# Mutations in a minibinder against Enterococcus faecalis lysozyme

The target was a lysozyme from Enterococcus faecalis, and the sequence used may represent a single domain of the protein.

Target sequence: MEFYLLAMVTLQMKNIRLNQEWSLQRARLLQILRDDLNEHAALISKLLTIKATQNQFDALVSFSHSKGLGFLPSSDIMHFTNNKEFNSAAREMKLYVYDIGSIKLPKLVERRNAETALYLEGASGNEGNNKSRTYWF

The starting design, a 64-residue minibinder with three helices: SEERQDLIAIMILLMKYLKRYRDNPEIAKEIKEILKEIFKQLSKLDPDSEEYKVIKEAVEEALS

Folding the sequences together gives this model.
Amino acid sequence: MEFYLLAMVTLQMKNIRLNQEWSLQRARLLQILRDDLNEHAALISKLLTIKATQNQFDALVSFSHSKGLGFLPSSDIMHFTNNKEFNSAAREMKLYVYDIGSIKLPKLVERRNAETALYLEGASGNEGNNKSRTYWF
Amino acid sequence: SEERQDLIAIMILLMKYLKRYRDNPEIAKEIKEILKEIFKQLSKLDPDSEEYKVIKEAVEEALS
């Protein structure tokens, strides 16, 4: 199974040329990311008490990767998801757009928009599938 | 530019994993080598942007 975040990072790396060793370094970096995402996926699977769509699952895994393994357990995001309050969950996800130093990063805003669009597409079917270029933290 | 933004995204990912794998010297060394090369490429593209200056400071701290 190919994670959404892994596919997007792979695309971002496609046009980068660092040195002669980059192809091998990229492959090792992508394997590290895949292993990390498997850890987050296992966590999300245990937290879900409903049958989430694949899009919802992938969005939650991407968000969990961004915030760390300790964030989603006990979160309002998982509470809303498990109660099928998907619009509330997505709204909550969009609030997390700053890092250490209290700087709101435009790239993090873009990532949250892509994650919530993916999440809601599986839940409602009303969200557009048009994606502008997305930059992943 | 797209190239610059792609490099920044990869650097941020690498900084996350450098912190996570700090106690694994083989992985940490490889991550640091990639970070240094990406940082060199970024300095050629837009060395005066505020985004680059913020990232430069964070990368230097992570590499220290």

The site on the target combined hydrophobic residues (M13, I16, L18, L29, I32, L33) with polar and charged ones (Q12, Q25, R28, D36, E39, H65, K107). All structures and binding effects described here were computed, and none was measured in the laboratory. Each variant was made from the best design so far, called the baseline, and compared with it. Mutations always refer to the binder.

## Y21→S

Y21→S left predicted binding about level, and the baseline stood. The tyrosine in helix 1 had rested against the target's I32, whereas serine made no lasting contact. Elsewhere, binder E2 gained a salt bridge to target R133, and binder I10 met target W22. Either the ring contributed little or these contacts made up for it.

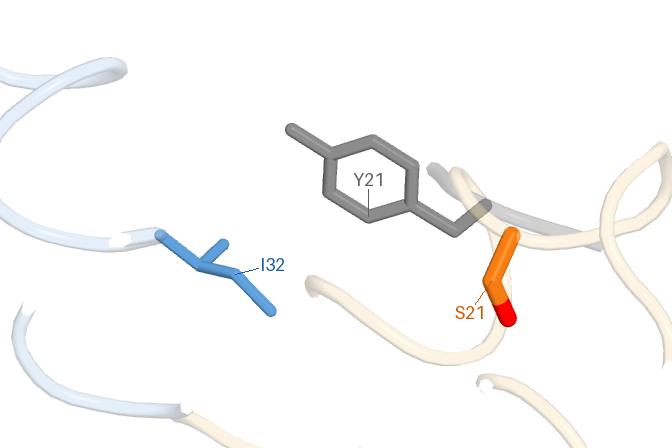
Y21→S beside target I32, with the old side chain in gray, the new one in orange and target residues in blue. In every panel, a dashed line is a polar contact in that particular model; the discussion ignores those that don't recur across predictions.

## I31→L

With I31→L the modelled interface improved, and this variant became the baseline. Isoleucine in helix 2 had made no consistent contact, while leucine just reached the target's L29 and I32. Binder L13 also settled against target L29. Moving the side chain's branch farther from the backbone may have let the helices fit this hydrophobic patch more closely.

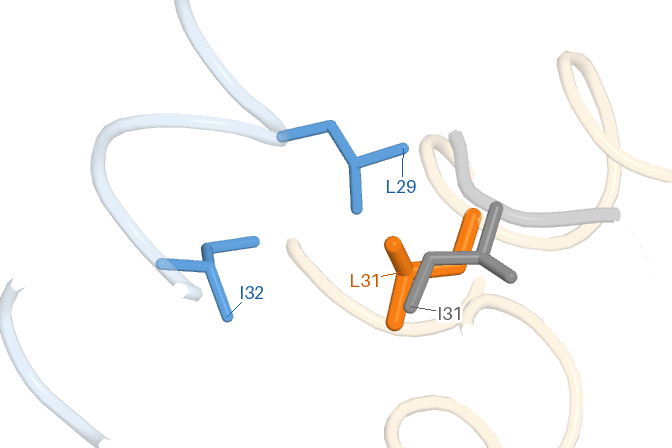
I31→L with target L29 and I32.

## E51→V

E51→V underperformed by a wide margin in silico and was discarded. The glutamate in helix 3 had only grazed the target's L105 and P106, yet with valine the binder could not be placed reliably. Such light contacts did not explain the result. Valine is less suited to helices than glutamate, so an effect on the binder's own structure was possible.

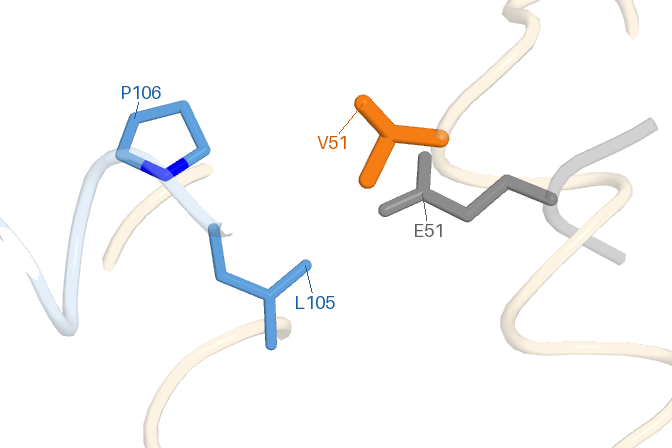
E51→V with target L105 and P106.

## L14→I

L14→I made no appreciable difference to predicted affinity and was not kept. Both side chains lay against the target's L29 from helix 1, and the variant added a contact between binder E51 and target I103. Unlike position 31, this position seemed indifferent to where the side chain branched.

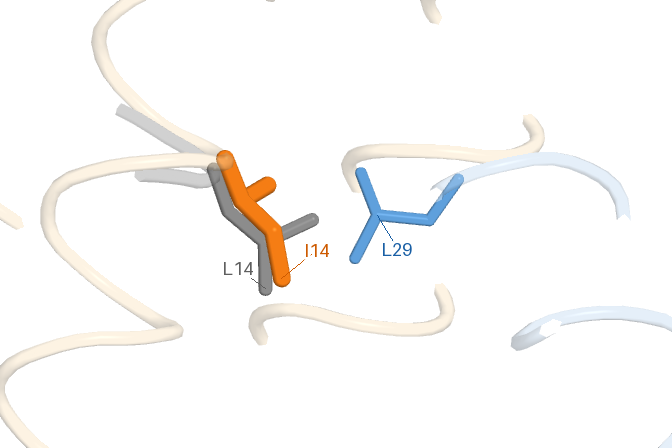
L14→I with target L29.

## R20→H / L31→A

The pair R20→H / L31→A brought a large predicted loss, leaving the baseline unchanged. Arginine in helix 1 had formed salt bridges with the target's D36 and E39, and leucine had brushed target L29 and I32. The variant had no dependable binding position. Histidine is shorter and mostly uncharged, and alanine removes hydrophobic bulk, so either could have been responsible.

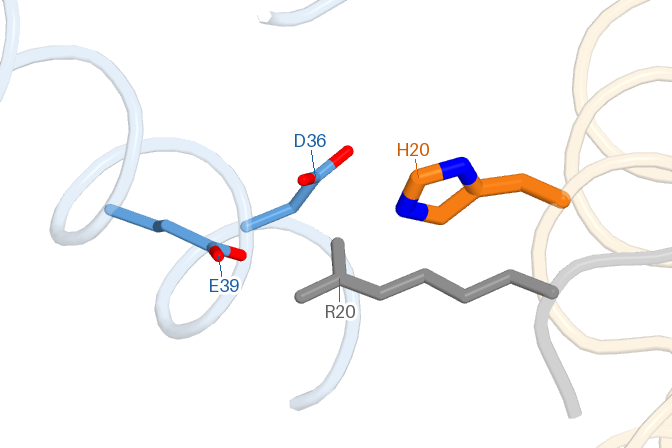
R20→H with target D36 and E39.

## K16→S

K16→S was expected to reduce affinity and was set aside. The lysine in helix 1 had lain along the target's H65 and hydrogen-bonded to its backbone. Serine held no contact, and binder L13 also came away from target L29. Although serine can donate a hydrogen bond, it was probably too short to span this gap.

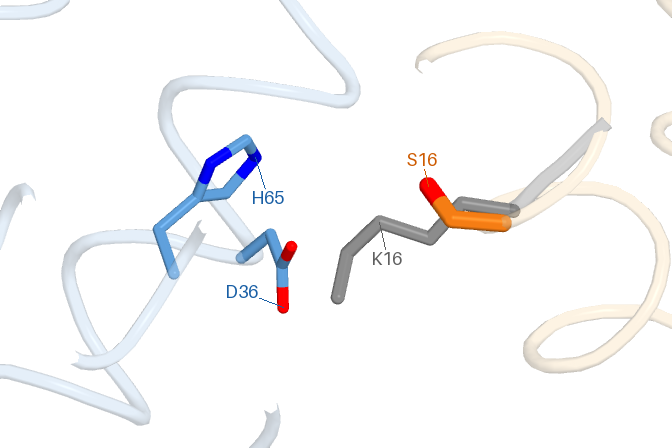
K16→S with target D36 and H65.

## I34→Q

After I34→Q, the design performed about as well as the baseline in silico and did not replace it. Isoleucine in helix 2 had leaned on the target's Q25. Glutamine kept that contact and also reached target W22. This spot apparently accepted a polar side chain of sufficient length as readily as a hydrophobic one.

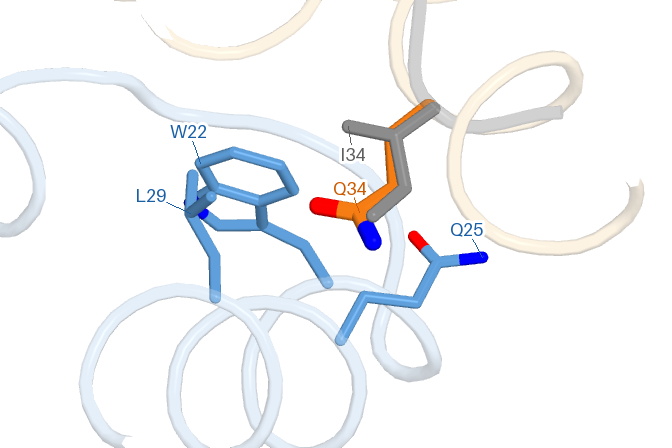
I34→Q with target W22, Q25 and L29.

## Y17→L

Y17→L outperformed the baseline in silico and was carried forward. Tyrosine in helix 1 had contacted the target's L29, I32, L33 and D36, with hydrogen bonds to D36 and H65. Leucine stayed against I32, L33 and D36 but gave up the rest.

The neighbours rearranged too. Binder L13 moved from target L29 to V9, and binder K16 shifted from target H65 to S66, bonding to its backbone. The smaller side chain may have let helix 1 seat better. A hydrogen bond at an interface replaces one to water, so losing it need not be costly.

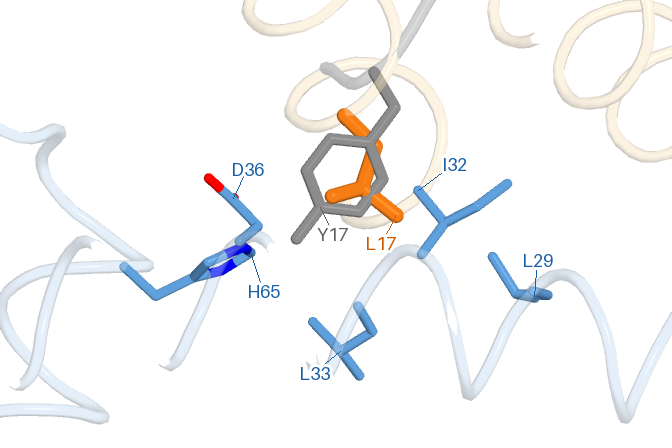
Y17→L with target L29, I32, L33, D36 and H65.

## R20→Y

The modelled interface deteriorated sharply with R20→Y, which was rejected. Tyrosine lay against the target's E39 and hydrogen-bonded to it, but arginine's salt bridges to both D36 and E39 were gone. Because this mutation was made alone, it gave direct evidence that position 20 mattered, most likely by setting a positive charge against the acidic pair.

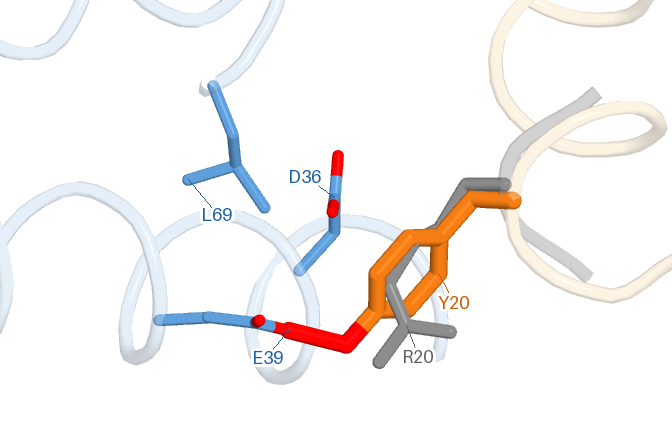
R20→Y with target D36, E39 and L69.

## A9→F / V54→I

A9→F / V54→I produced neither a predicted gain nor a loss, and neither mutation was retained. In helix 1, alanine had only skimmed the target's Q12 and K107, while phenylalanine pressed against both and reached R111. In helix 3, valine had touched target I100 and I103, but isoleucine met only I103. The extra bulk may have done little among the polar residues near position 9, or the two mutations may have cancelled.

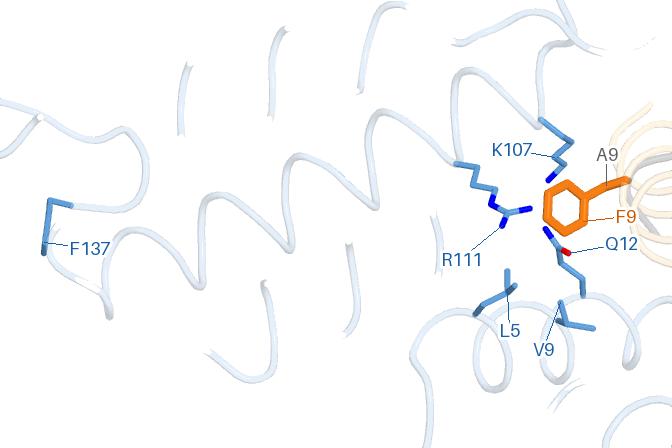
A9→F with nearby target residues, including Q12, K107 and R111.

## L31→Q

L31→Q was expected to be a much weaker binder and was dropped. In this baseline, leucine sat against the target's I32. With glutamine, no trustworthy arrangement of the complex emerged. The two side chains are similar in size, which suggested that the trouble lay in putting a polar amide where the helices met a hydrophobic surface.

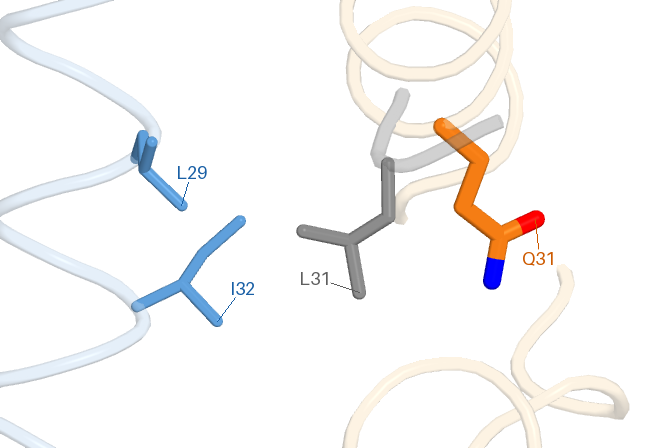
L31→Q overlaid on the baseline pose, with target L29 and I32.

## I10→H

I10→H carried a large predicted loss, so isoleucine stayed. From helix 1 it had rested on the target's M13. Histidine touched Q12 and I16 as well as M13, so the wider reach was no sign of a better fit. Its polar ring was probably costly to shield from water beside methionine and isoleucine, with no hydrogen bond to the target in return.

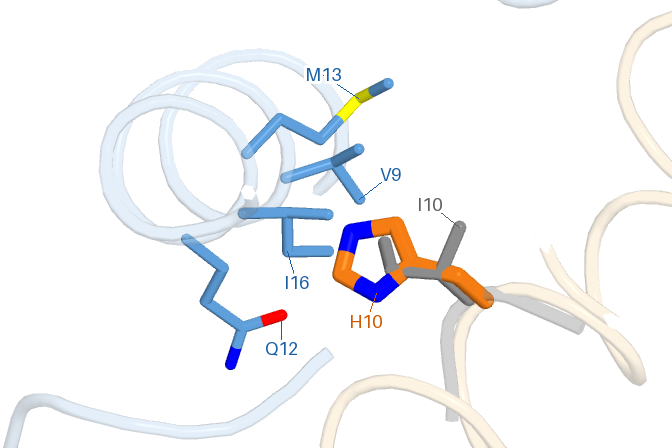
I10→H with target V9, Q12, M13 and I16.

## L31→F / E51→R

Together, L31→F / E51→R underperformed severely in silico and were not adopted. Leucine had contacted the target's I32, and glutamate had lightly brushed target I103, L105 and P106. The variant's placement was too uncertain to assign new contacts. Phenylalanine may have crowded the interface and arginine reversed a charge, but both positions had already proved sensitive, and their effects could not be separated.

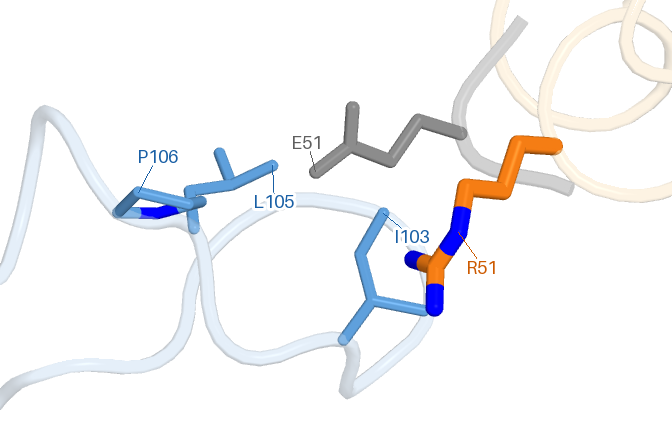
E51→R overlaid on the baseline pose, with target I103, L105 and P106.

## Q5→D / A9→S

Q5→D / A9→S was expected to enhance affinity, and both mutations entered the baseline. Aspartate in helix 1 lay against the target's K107, as glutamine had. One turn along, serine turned alanine's glancing contacts into a hydrogen bond with target Q12 and a closer fit against K107. Binder E51 also came to rest on target I103.

The small hydroxyl plausibly suited this polar patch. The added negative charge may have complemented K107, although position 5 formed no salt bridge. Neither mutation was tested alone, so the credit belonged to the pair.

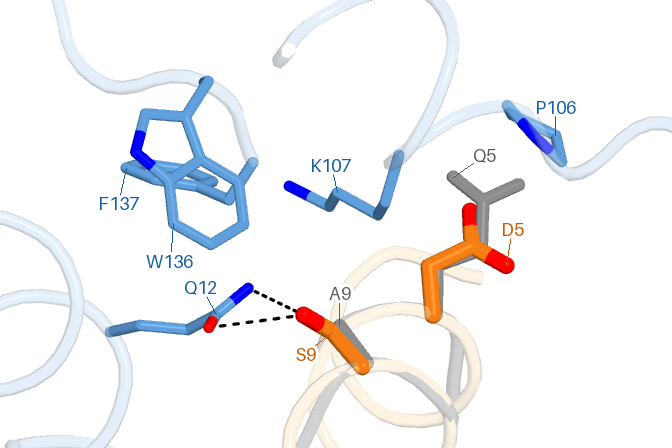
Q5→D / A9→S with nearby target residues, including Q12, P106 and K107.

## Q41→P

Q41→P made the modelled interface deteriorate greatly and was discarded. Glutamine in helix 2 had hydrogen-bonded to the backbone of the target's R17 and lain against target L18. Proline only grazed L18. Farther away, binder E2 and D6 lost their salt bridges to target K107, and binder I10 left target Q12. Proline cannot donate a hydrogen bond and tends to kink helices, which could explain how far the effects spread.

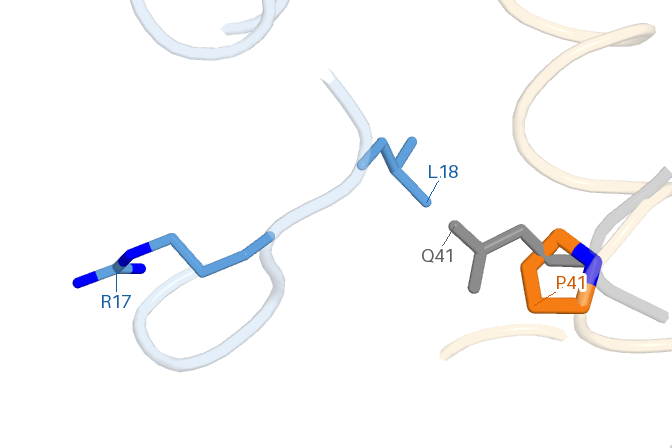
Q41→P with target R17 and L18.

## R20→K / I38→F

The design carrying R20→K / I38→F was expected to be a weaker binder and was not kept. Lysine preserved the salt bridges to the target's D36 and E39. In helix 2, phenylalanine exchanged isoleucine's contact with target L18 for M13, I16 and W22.

Binder D6 gained a hydrogen bond to target N15, and binder L13 moved from target V9 to H65. Meanwhile, binder E2 lost target K107 and binder L17 lost target L33. The bulky ring may have disturbed the fit, or lysine may have been an imperfect substitute for arginine.

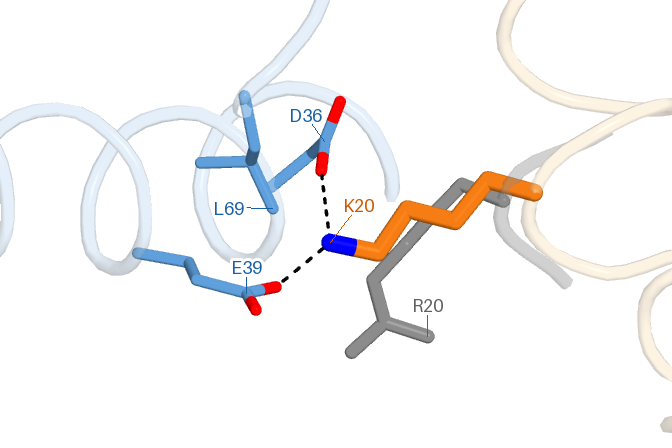
R20→K with target D36, E39 and L69.

## L14→A / E37→L

Predicted affinity held roughly steady with L14→A / E37→L, and the baseline remained. Alanine gave up the contact with the target's L29. In helix 2, leucine settled on target L18 and N19, which glutamate had hardly reached. However, binder I38 lost target L18, and binder Q41 lost its bond to the backbone of target R17. Gains and losses may have balanced, or these contacts may have been individually modest.

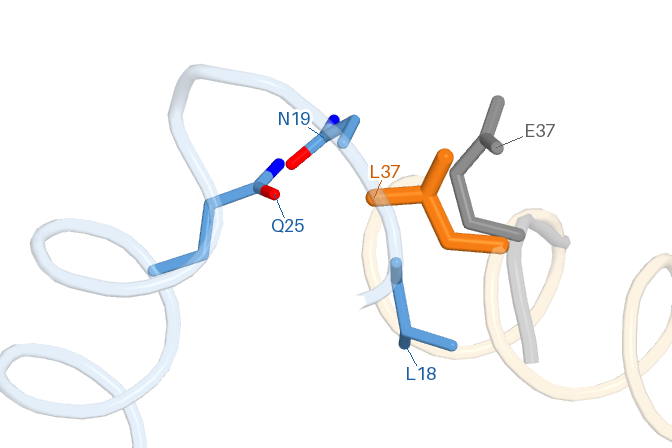
E37→L with target L18, N19 and Q25.

## I34→T / Q41→I

I34→T / Q41→I resulted in a predicted loss and was set aside. Threonine made only faint contact with the target's W22 and Q25, where isoleucine had leaned on Q25. The new isoleucine at position 41 kept target L18 but could not hydrogen-bond to the backbone of target R17. Binder I10 gained target I16, while binder E2 lost its bridge to target K107. Shorter reach at position 34 and the missing bond at 41 were both plausible causes.

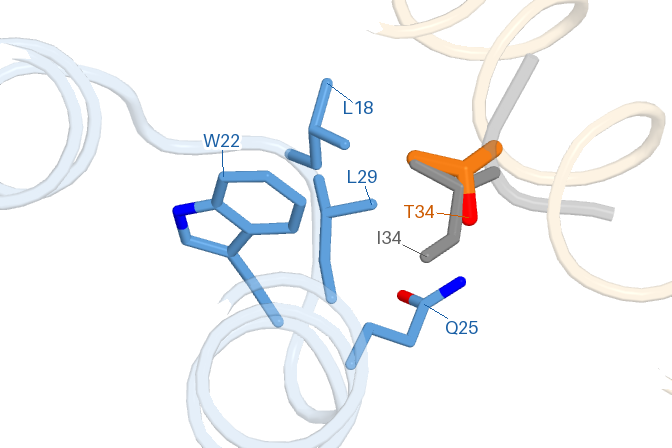
I34→T with target L18, W22, Q25 and L29.

## E2→L / I55→E

With E2→L / I55→E, the design fell far below the baseline in silico and was rejected. Leucine in helix 1 lost glutamate's salt bridge to the target's K107. In helix 3, isoleucine had just touched target I100, and glutamate made no lasting contact.

The binder shifted on the target. Its D5, D6 and S9 all left K107, while its D6 and I10 met target I16 and its E37 met target L18. Removing an acidic partner of K107 may have loosened this end, or the new charge at position 55 may have disrupted hydrophobic packing.

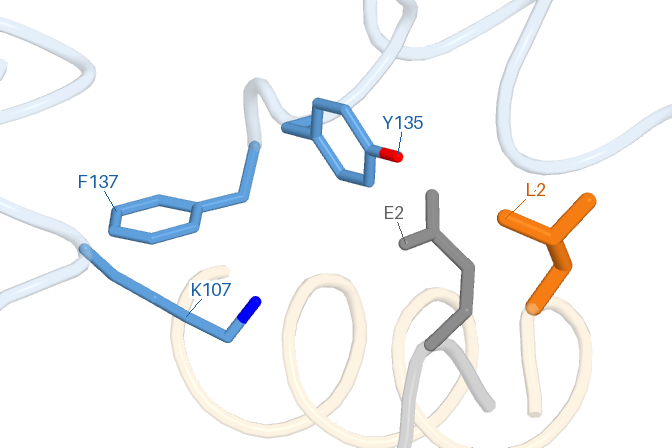
E2→L with target K107, Y135 and F137.

## The final design

The best design carried Q5→D / A9→S / Y17→L / I31→L. It far outperformed the starting design in silico, and its interface was predicted with confidence.

Final sequence: SEERDDLISIMILLMKLLKRYRDNPEIAKELKEILKEIFKQLSKLDPDSEEYKVIKEAVEEALS

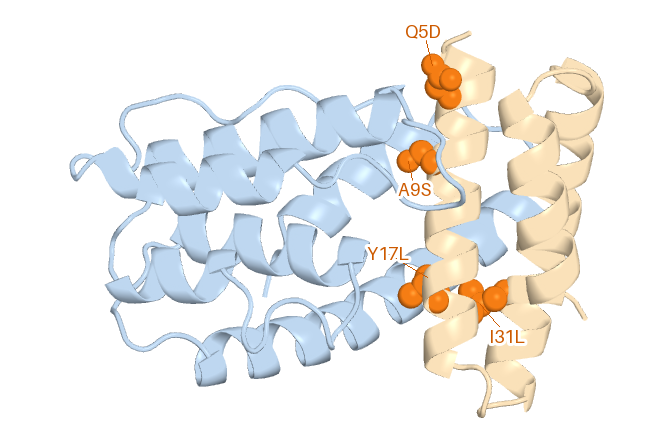
The final complex, with the target in pale blue, the binder in pale orange and side chains that differ from the start as orange spheres.

## What this target wants from a binder

The predictions favored medium-sized aliphatic side chains against the target's hydrophobic surface. Binder L17 covered target I32 and L33, binder L31 met target I32, and binder I10 rested on target M13. Leucine was preferred to tyrosine at position 17 and to isoleucine at 31.

Around this centre, the models favored matched charges and hydrogen bonds. Binder R20 paired with target D36 and E39, while binder K16 had the length to reach the backbone of target S66 and form a salt bridge with D99. Binder Q41 bonded to the backbone of target R17. Near the target's K107 and Q12, the preferred arrangement was an acidic start to helix 1 (E2, D5, D6) followed by serine at position 9.

The predictions argued against glutamine at binder position 31, histidine at 10, tyrosine at 20, serine at 16 and proline at 41. Valine at 51 was also strongly disfavored, for reasons the contacts did not reveal. Positions 14, 21 and 34 each accepted a substitution with little computed effect. Throughout, suitable shape and chemistry were a better guide to predicted affinity than how many target residues a side chain touched.